Scientist: A leucine on a short helix marks this site on a TSP type-1 domain of mouse thrombospondin type-1 domain-containing protein 7B. The starting design is an 87-residue minibinder.

Target: QLYWETSAWGSCSENTLVTALNVTIGWNGEATCGVGIQTRKVFCIKSHVGQVMTKRCPESTRPETVRPCFLPCK

Starting design: NPLPGGPATAEQLYQFILRVMRKQVKAIKGLKEYKAILKAIRKFLRRIRRAYKKSKGNAVKFFKAATKLALTYRKDVLKIIAKAKAQ

Here is the predicted structure of the unmutated complex.
């Protein structure tokens, strides 16, 4: 009756982890490759109704909205 | 086997962090704060290794832990730099 749906994952881009690690200046370019972050939207769907408030779907099965992704270095 | 823009494994993330931090060590050579920052880097890397082991291959779990640890590391380094400027 209630279930989660997701959008497609967005593009892989630079992330907070890389920014935090580059606290000392003088290192760049390569810091933008290797690992990035991608996001997606999550929707709580009620059968035959459509999107409802996210609180109605079980939190225990909520899909991830963020994940690390591979940025090839070049 | 990663595709461009596809999910990274916990191991890929861990090796990435190691690579970045080796470059940070090289970048701080010659700074008067070198020893203090290196100590912070070593502490950060010990915490990262523990978080990686706890993740048991779960990339999202490790990523969340690593981001939190990285923010603490950044805070520690900024304090070291600020203290050196005050003197």
């Amino acid at each position: 009756q209630l279930y989660w749906e997701t959008s497609a994952w967005g593009s892989c881009s630079e992330n907070t982890l890389v920014t935090a690690l580059n606290v000392t200046i003088g290192w760049n370019g390569e810091a933008t490759c290797g690992v990035g972050i991608q996001t997606r939207k999550v929707f709580c769907i009620k059968s035959h109704v459509g999107q409802v408030m996210t609180k109605r779907c079980p939190e225990s099965t909520r899909p991830e909205t963020v994940r690390p992704c591979f940025l090839p270095c070049k | 086997n990663p595709l461009p823009g596809g999910p990274a494994t916990a191991e890929q993330l861990y090796q990435f962090i190691l690579r970045v931090m080796r470059k940070q060590v090289k970048a701080i050579k010659g700074l008067k704060e070198y020893k203090a920052i290196l100590k912070a880097i070593r502490k950060f890397l010990r915490r990262i290794r523990r978080a990686y082991k706890k993740s048991k291959g779960n990339a999202v779990k490790f990523f969340k832990a690593a981001t939190k640890l990285a923010l603490t590391y950044r805070k520690d380094v900024l304090k070291i730099i600020a203290k050196a400027k005050a003197q």

Colleague: Every structure here is predicted, and every binding outcome is computed from those structures rather than measured.

Scientist: Take P7E, in the binder's N-terminal loop. Is that variant predicted to hold the target more tightly?

Colleague: Seemingly not; its modelled grip probably loosens. Neither it nor the starting design docks convincingly, so I can't say what the proline or the glutamate touches.

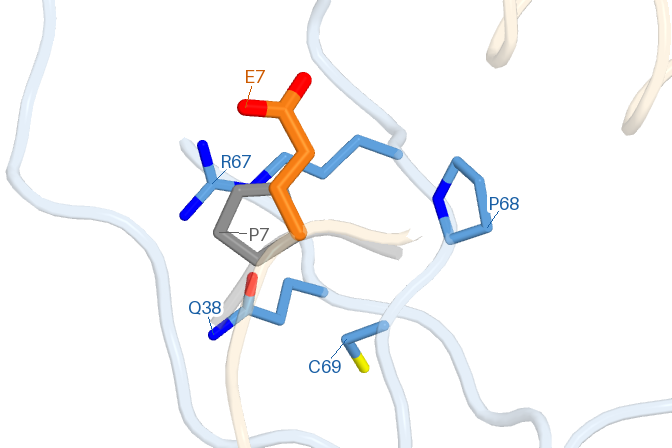
Binder substitution P7E, with the old side chain gray, the new one orange, and target residues Q38, R67, P68 and C69 blue. Here and below, any dashes link polar atoms that lie close in one sampled model; the description keeps to bonds found in a majority of the models.

Scientist: P2N and G6P move a proline along that loop, while V20L enlarges a helix 1 side chain. Is this variant predicted to bind worse than the start?

Colleague: Yes, worse. Moving a proline changes where a backbone can bend, but with no reliable placement and three simultaneous substitutions, the cause stays open.

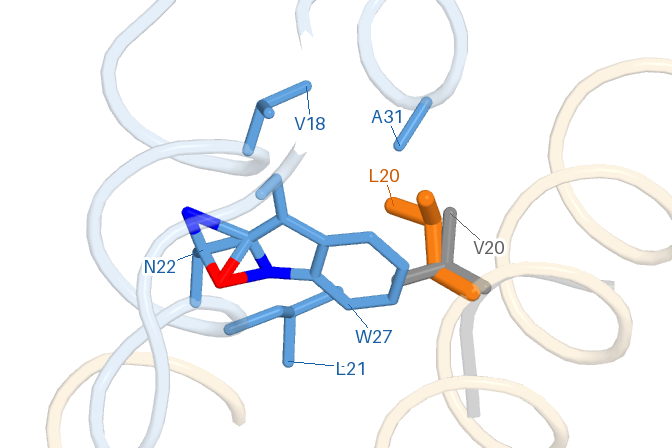
Binder substitution V20L, with target residues V18, L21, N22 and A31.

Scientist: Does R19Y in helix 1, with V60N and R74I in helix 3, improve predicted binding?

Colleague: No, it comes out worse. Two positive charges disappear and a valine turns polar, but there are no trustworthy contacts to explain the drop.

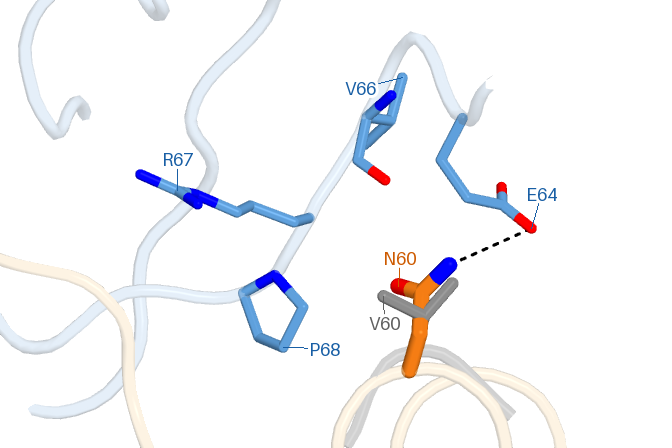
Binder substitution V60N, with target residues E64, V66, R67 and P68.

Scientist: P4W puts a large aromatic in the loop. Does the modelled hold tighten?

Colleague: Seemingly not; it stays similar, and the binder's placement remains uncertain.

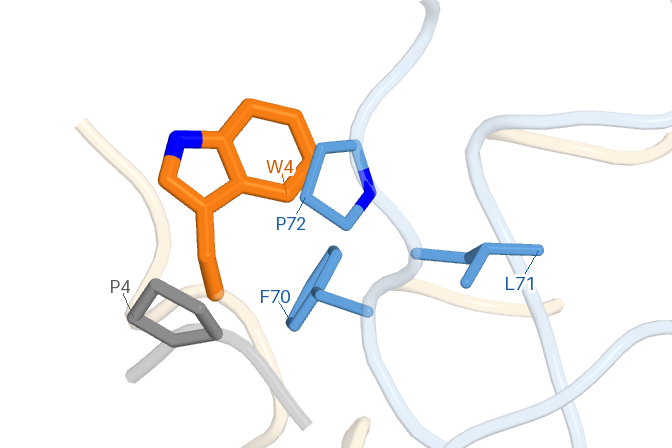
Binder substitution P4W, with target residues F70, L71 and P72.

Scientist: What about P4Y, with K23R in helix 1 and A70I in helix 3? Is predicted binding worse than the start's?

Colleague: Yes, worse. All three add bulk, but without a dependable complex I can't single out any of them.

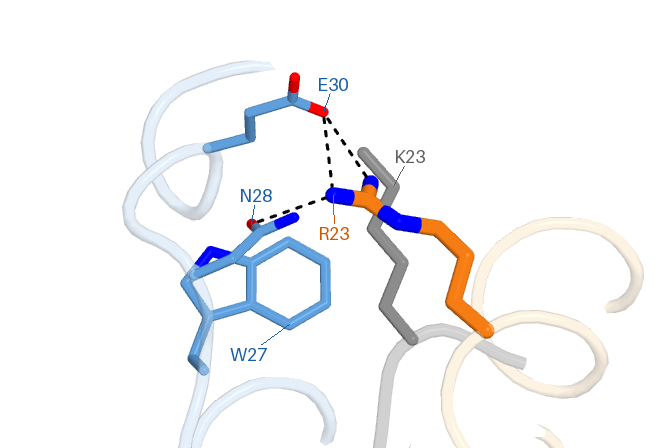
Binder substitution K23R, with target residues W27, N28 and E30.

Scientist: Does P2L, near the binder's tip, raise predicted binding?

Colleague: No, it stays about the same. Swapping that rigid proline for leucine leaves the docking unresolved.

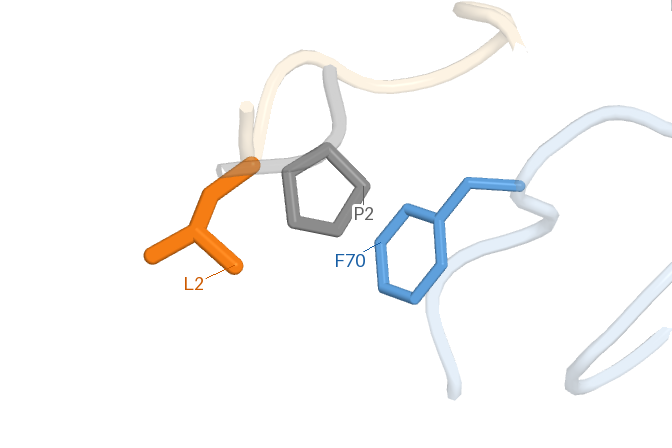
Binder substitution P2L, with target residue F70.

Scientist: R19Q removes a charge from helix 1 but stays polar. Is a tighter hold expected?

Colleague: Seemingly not; the computed grip loosens. Both variants lacking this arginine fare worse, which suggests it is useful, though no reliable contact shows why.

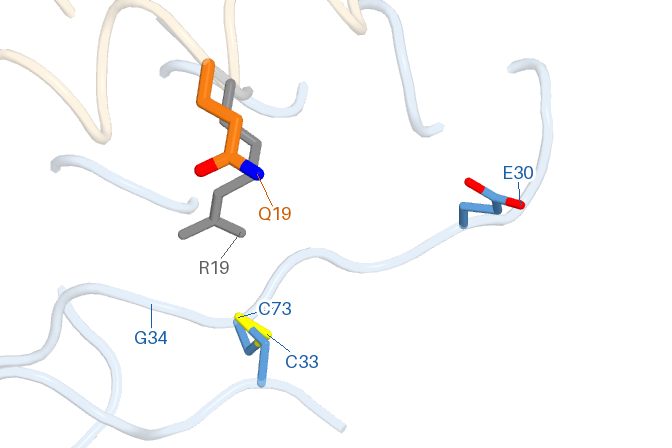
Binder substitution R19Q, with target residues E30, C33, G34 and C73.

Scientist: F16L trades a helix 1 aromatic for a smaller hydrophobe. Is that variant a worse binder in the predictions?

Colleague: Yes, worse. The ring may offer packing surface that leucine lacks, but neither design is placed well enough to tell.

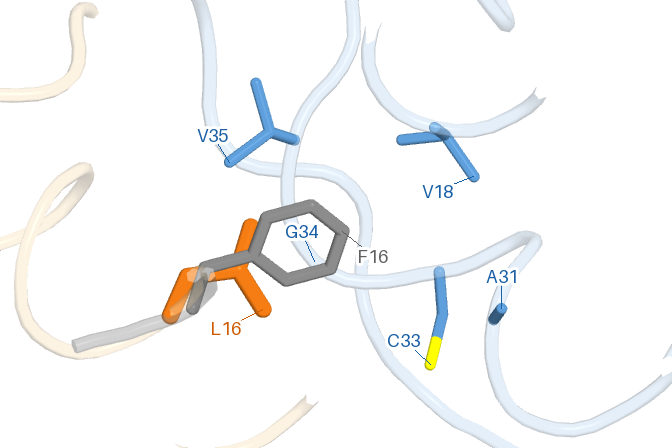
Binder substitution F16L, with target residues V18, C33, G34 and V35.

Scientist: Does an acid in the loop, P4E, improve computed binding?

Colleague: No, it is predicted to bind worse, again without interpretable contacts. The starting design remains the current lead.

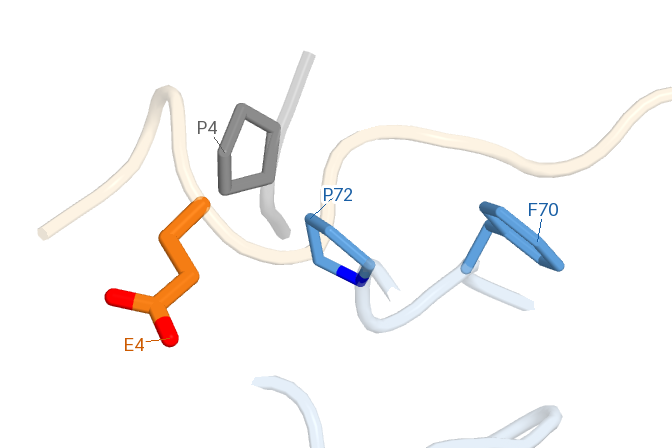
Binder substitution P4E, with target residues F70 and P72.

Scientist: V60W replaces a helix 3 valine whose partners are unknown. Does this variant hold on more tightly in the model?

Colleague: Seemingly yes, and it becomes the current lead. The binder now has a credible placement, with W60 against the target's I37, V66 and P68. The broad indole plausibly helps by covering that hydrophobic patch on the strands.

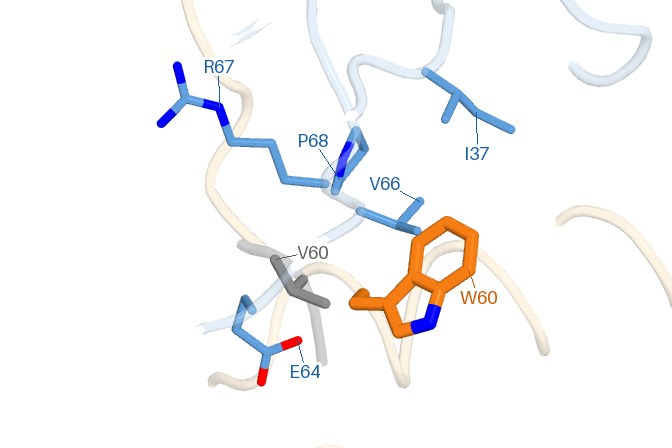
Binder substitution V60W, with target residues I37, V66 and P68.

Scientist: On that background come N1G, F16E and I28L. The binder's N1 has no consistent partner; in helix 1, F16 rests against target V18, C33, V35 and F70, and I28 grazes target T24. Is predicted binding worse than the current lead's?

Colleague: Yes, far worse, and the docking becomes uncertain again. I suspect F16E, since burying a carboxylate among hydrophobic groups is costly and F16L also loses ground. Still, this variant doesn't isolate it.

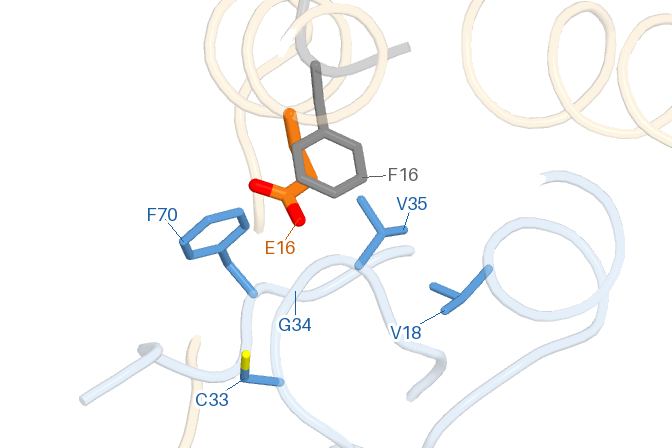
Binder substitution F16E, with target residues V18, C33, V35 and F70.

Scientist: Now P4D and A8V in the loop, with W60V restoring the valine. Beforehand, P4 touches target P72, and W60 covers target I37, V66 and P68. A8 lies against target P68, C69 and F70, with a backbone hydrogen bond to that P68. Does predicted binding improve?

Colleague: Yes, it goes up. D4 and V8 keep their predecessors' contacts, while V60 meets target E64 and R67. The binder's G5 backbone gains a hydrogen bond to target Q38, and binder K64 forms a salt bridge with target E64. Binder L13 and A59 lose touch with target P68, and F16 with target F70.

Since position 60 is back where it began, the gain over the start belongs to P4D, A8V or both. Valine favors extended backbones and may steady the loop's pairing with the target strand. Glutamate at position 4 fares worse, so charge alone seems an unlikely explanation. This variant becomes the current lead.

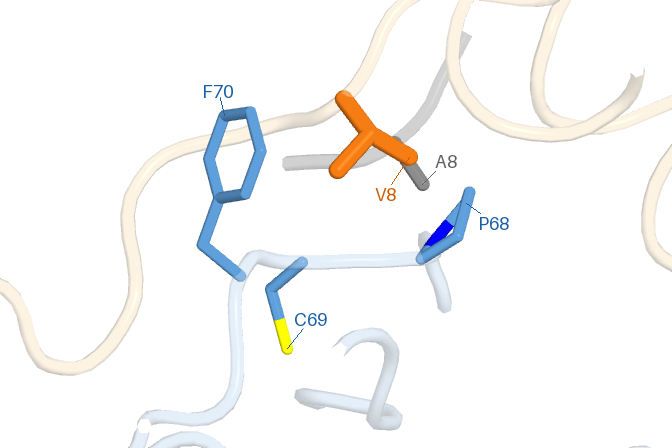
Binder substitution A8V, with target residues P68, C69 and F70.

Scientist: Q24F replaces a helix 1 glutamine that hydrogen-bonds to the backbone of target L21. Is the predicted hold tighter?

Colleague: Seemingly not; it loosens. F24 touches target L21, T24 and I25, but its ring cannot make that hydrogen bond, which may outweigh the added packing. Other contacts shift too: binder I17 leaves target L21, and D4 takes over from G5 in bonding to target Q38. The glutamine stays.

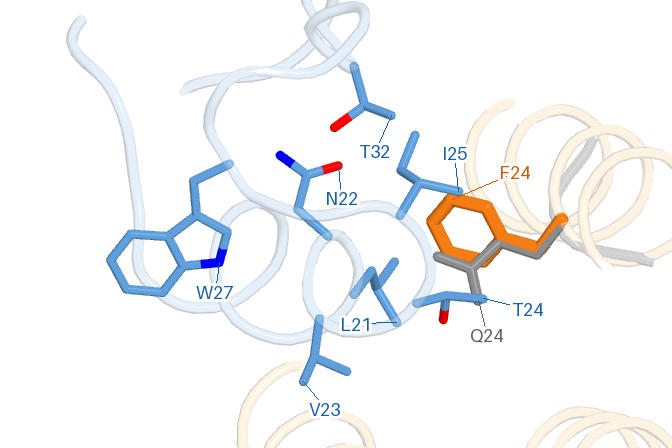
Binder substitution Q24F, with target residues L21, T24 and I25.

Scientist: Further along helix 1, A27 touches target I25. Is the A27L variant predicted to bind worse than the current lead?

Colleague: No, they're comparable. Leucine reaches target W27 as well as I25, and some packing appears elsewhere. However, binder I17 and Y73 lose target L21 and V23 respectively, and binder K23 loses its salt bridge with target E30. Gains and losses may cancel, and A27L isn't carried forward.

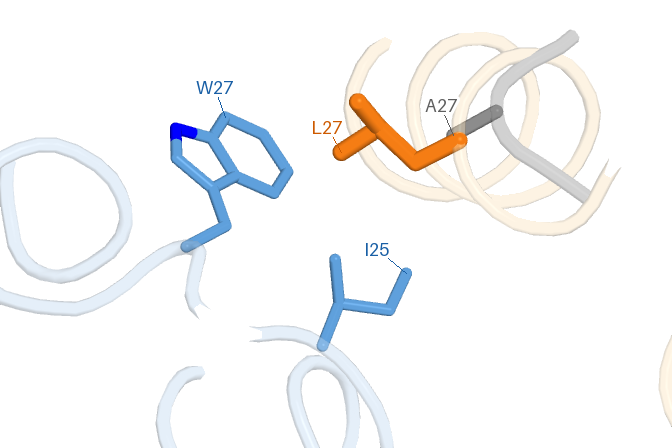
Binder substitution A27L, with target residues I25 and W27.

Scientist: V20K puts a charge in helix 1, where valine sits against target L21. Does it make predicted binding better?

Colleague: Yes, it goes up, and the substitution is kept. K20 still lies against target L21 and adds hydrogen bonds to target N22 and the backbone of target A31, although binder K23 loses its salt bridge with target E30. Lysine's hydrocarbon stem probably preserves the packing while its amino group reaches polar partners. The earlier leucine here offers no such group, though it comes with other substitutions.

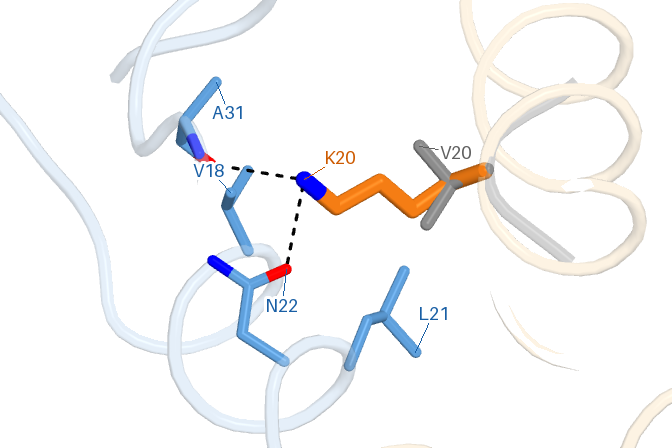
Binder substitution V20K, with target residues V18, L21, N22 and A31.

Scientist: Which design is best overall?

Colleague: The one carrying P4D, A8V and V20K. It is predicted to bind far better than the start, with moderate confidence in its interface.

Final design: NPLDGGPVTAEQLYQFILRKMRKQVKAIKGLKEYKAILKAIRKFLRRIRRAYKKSKGNAVKFFKAATKLALTYRKDVLKIIAKAKAQ

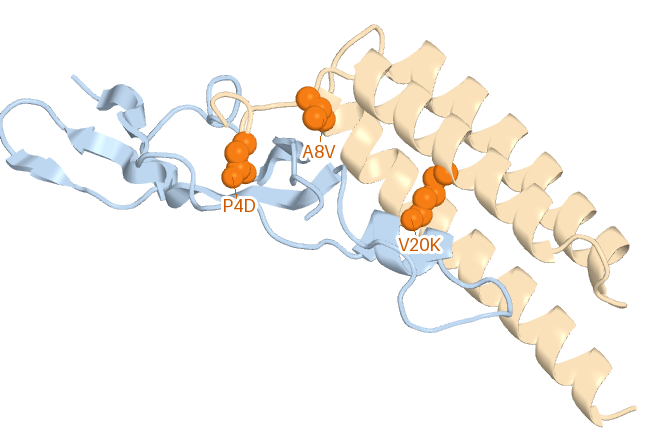
The final complex, with the target pale blue, the binder pale orange, and side chains that differ from the start as orange spheres.

Scientist: So what does this target want from a binder?

Colleague: The predictions favor a loop that pairs with the target's strand: binder G5 and G6 make backbone hydrogen bonds with target F70, and V8 with target P68. Aspartate at 4 and valine at 8 are supported as a pair.

On helix 1, they favor an aromatic at 16 against target V18, G34 and V35, with hydrophobic I17 and M21 meeting target L21, the helical leucine that F44 of binder helix 2 also touches. Beside that packing, they favor long hydrogen-bonding side chains: lysine at 20 and glutamine at 24, which bonds to target T24 in the final model.

On helix 3, F63, A66 and A70 cover target L17, while Y73, R74, V77 and L78 surround target V23, and K64 pairs with target E64. None of those is tested alone. At 60, tryptophan helps the starting design, but valine suffices alongside the loop substitutions.

The predictions argue against shrinking or, probably, charging binder F16, replacing R19, putting phenylalanine at 24, and placing glutamate at 4 or probably 7. Extra hydrophobic bulk is no dependable gain; they favor keeping the existing packing while satisfying the polar groups beside it.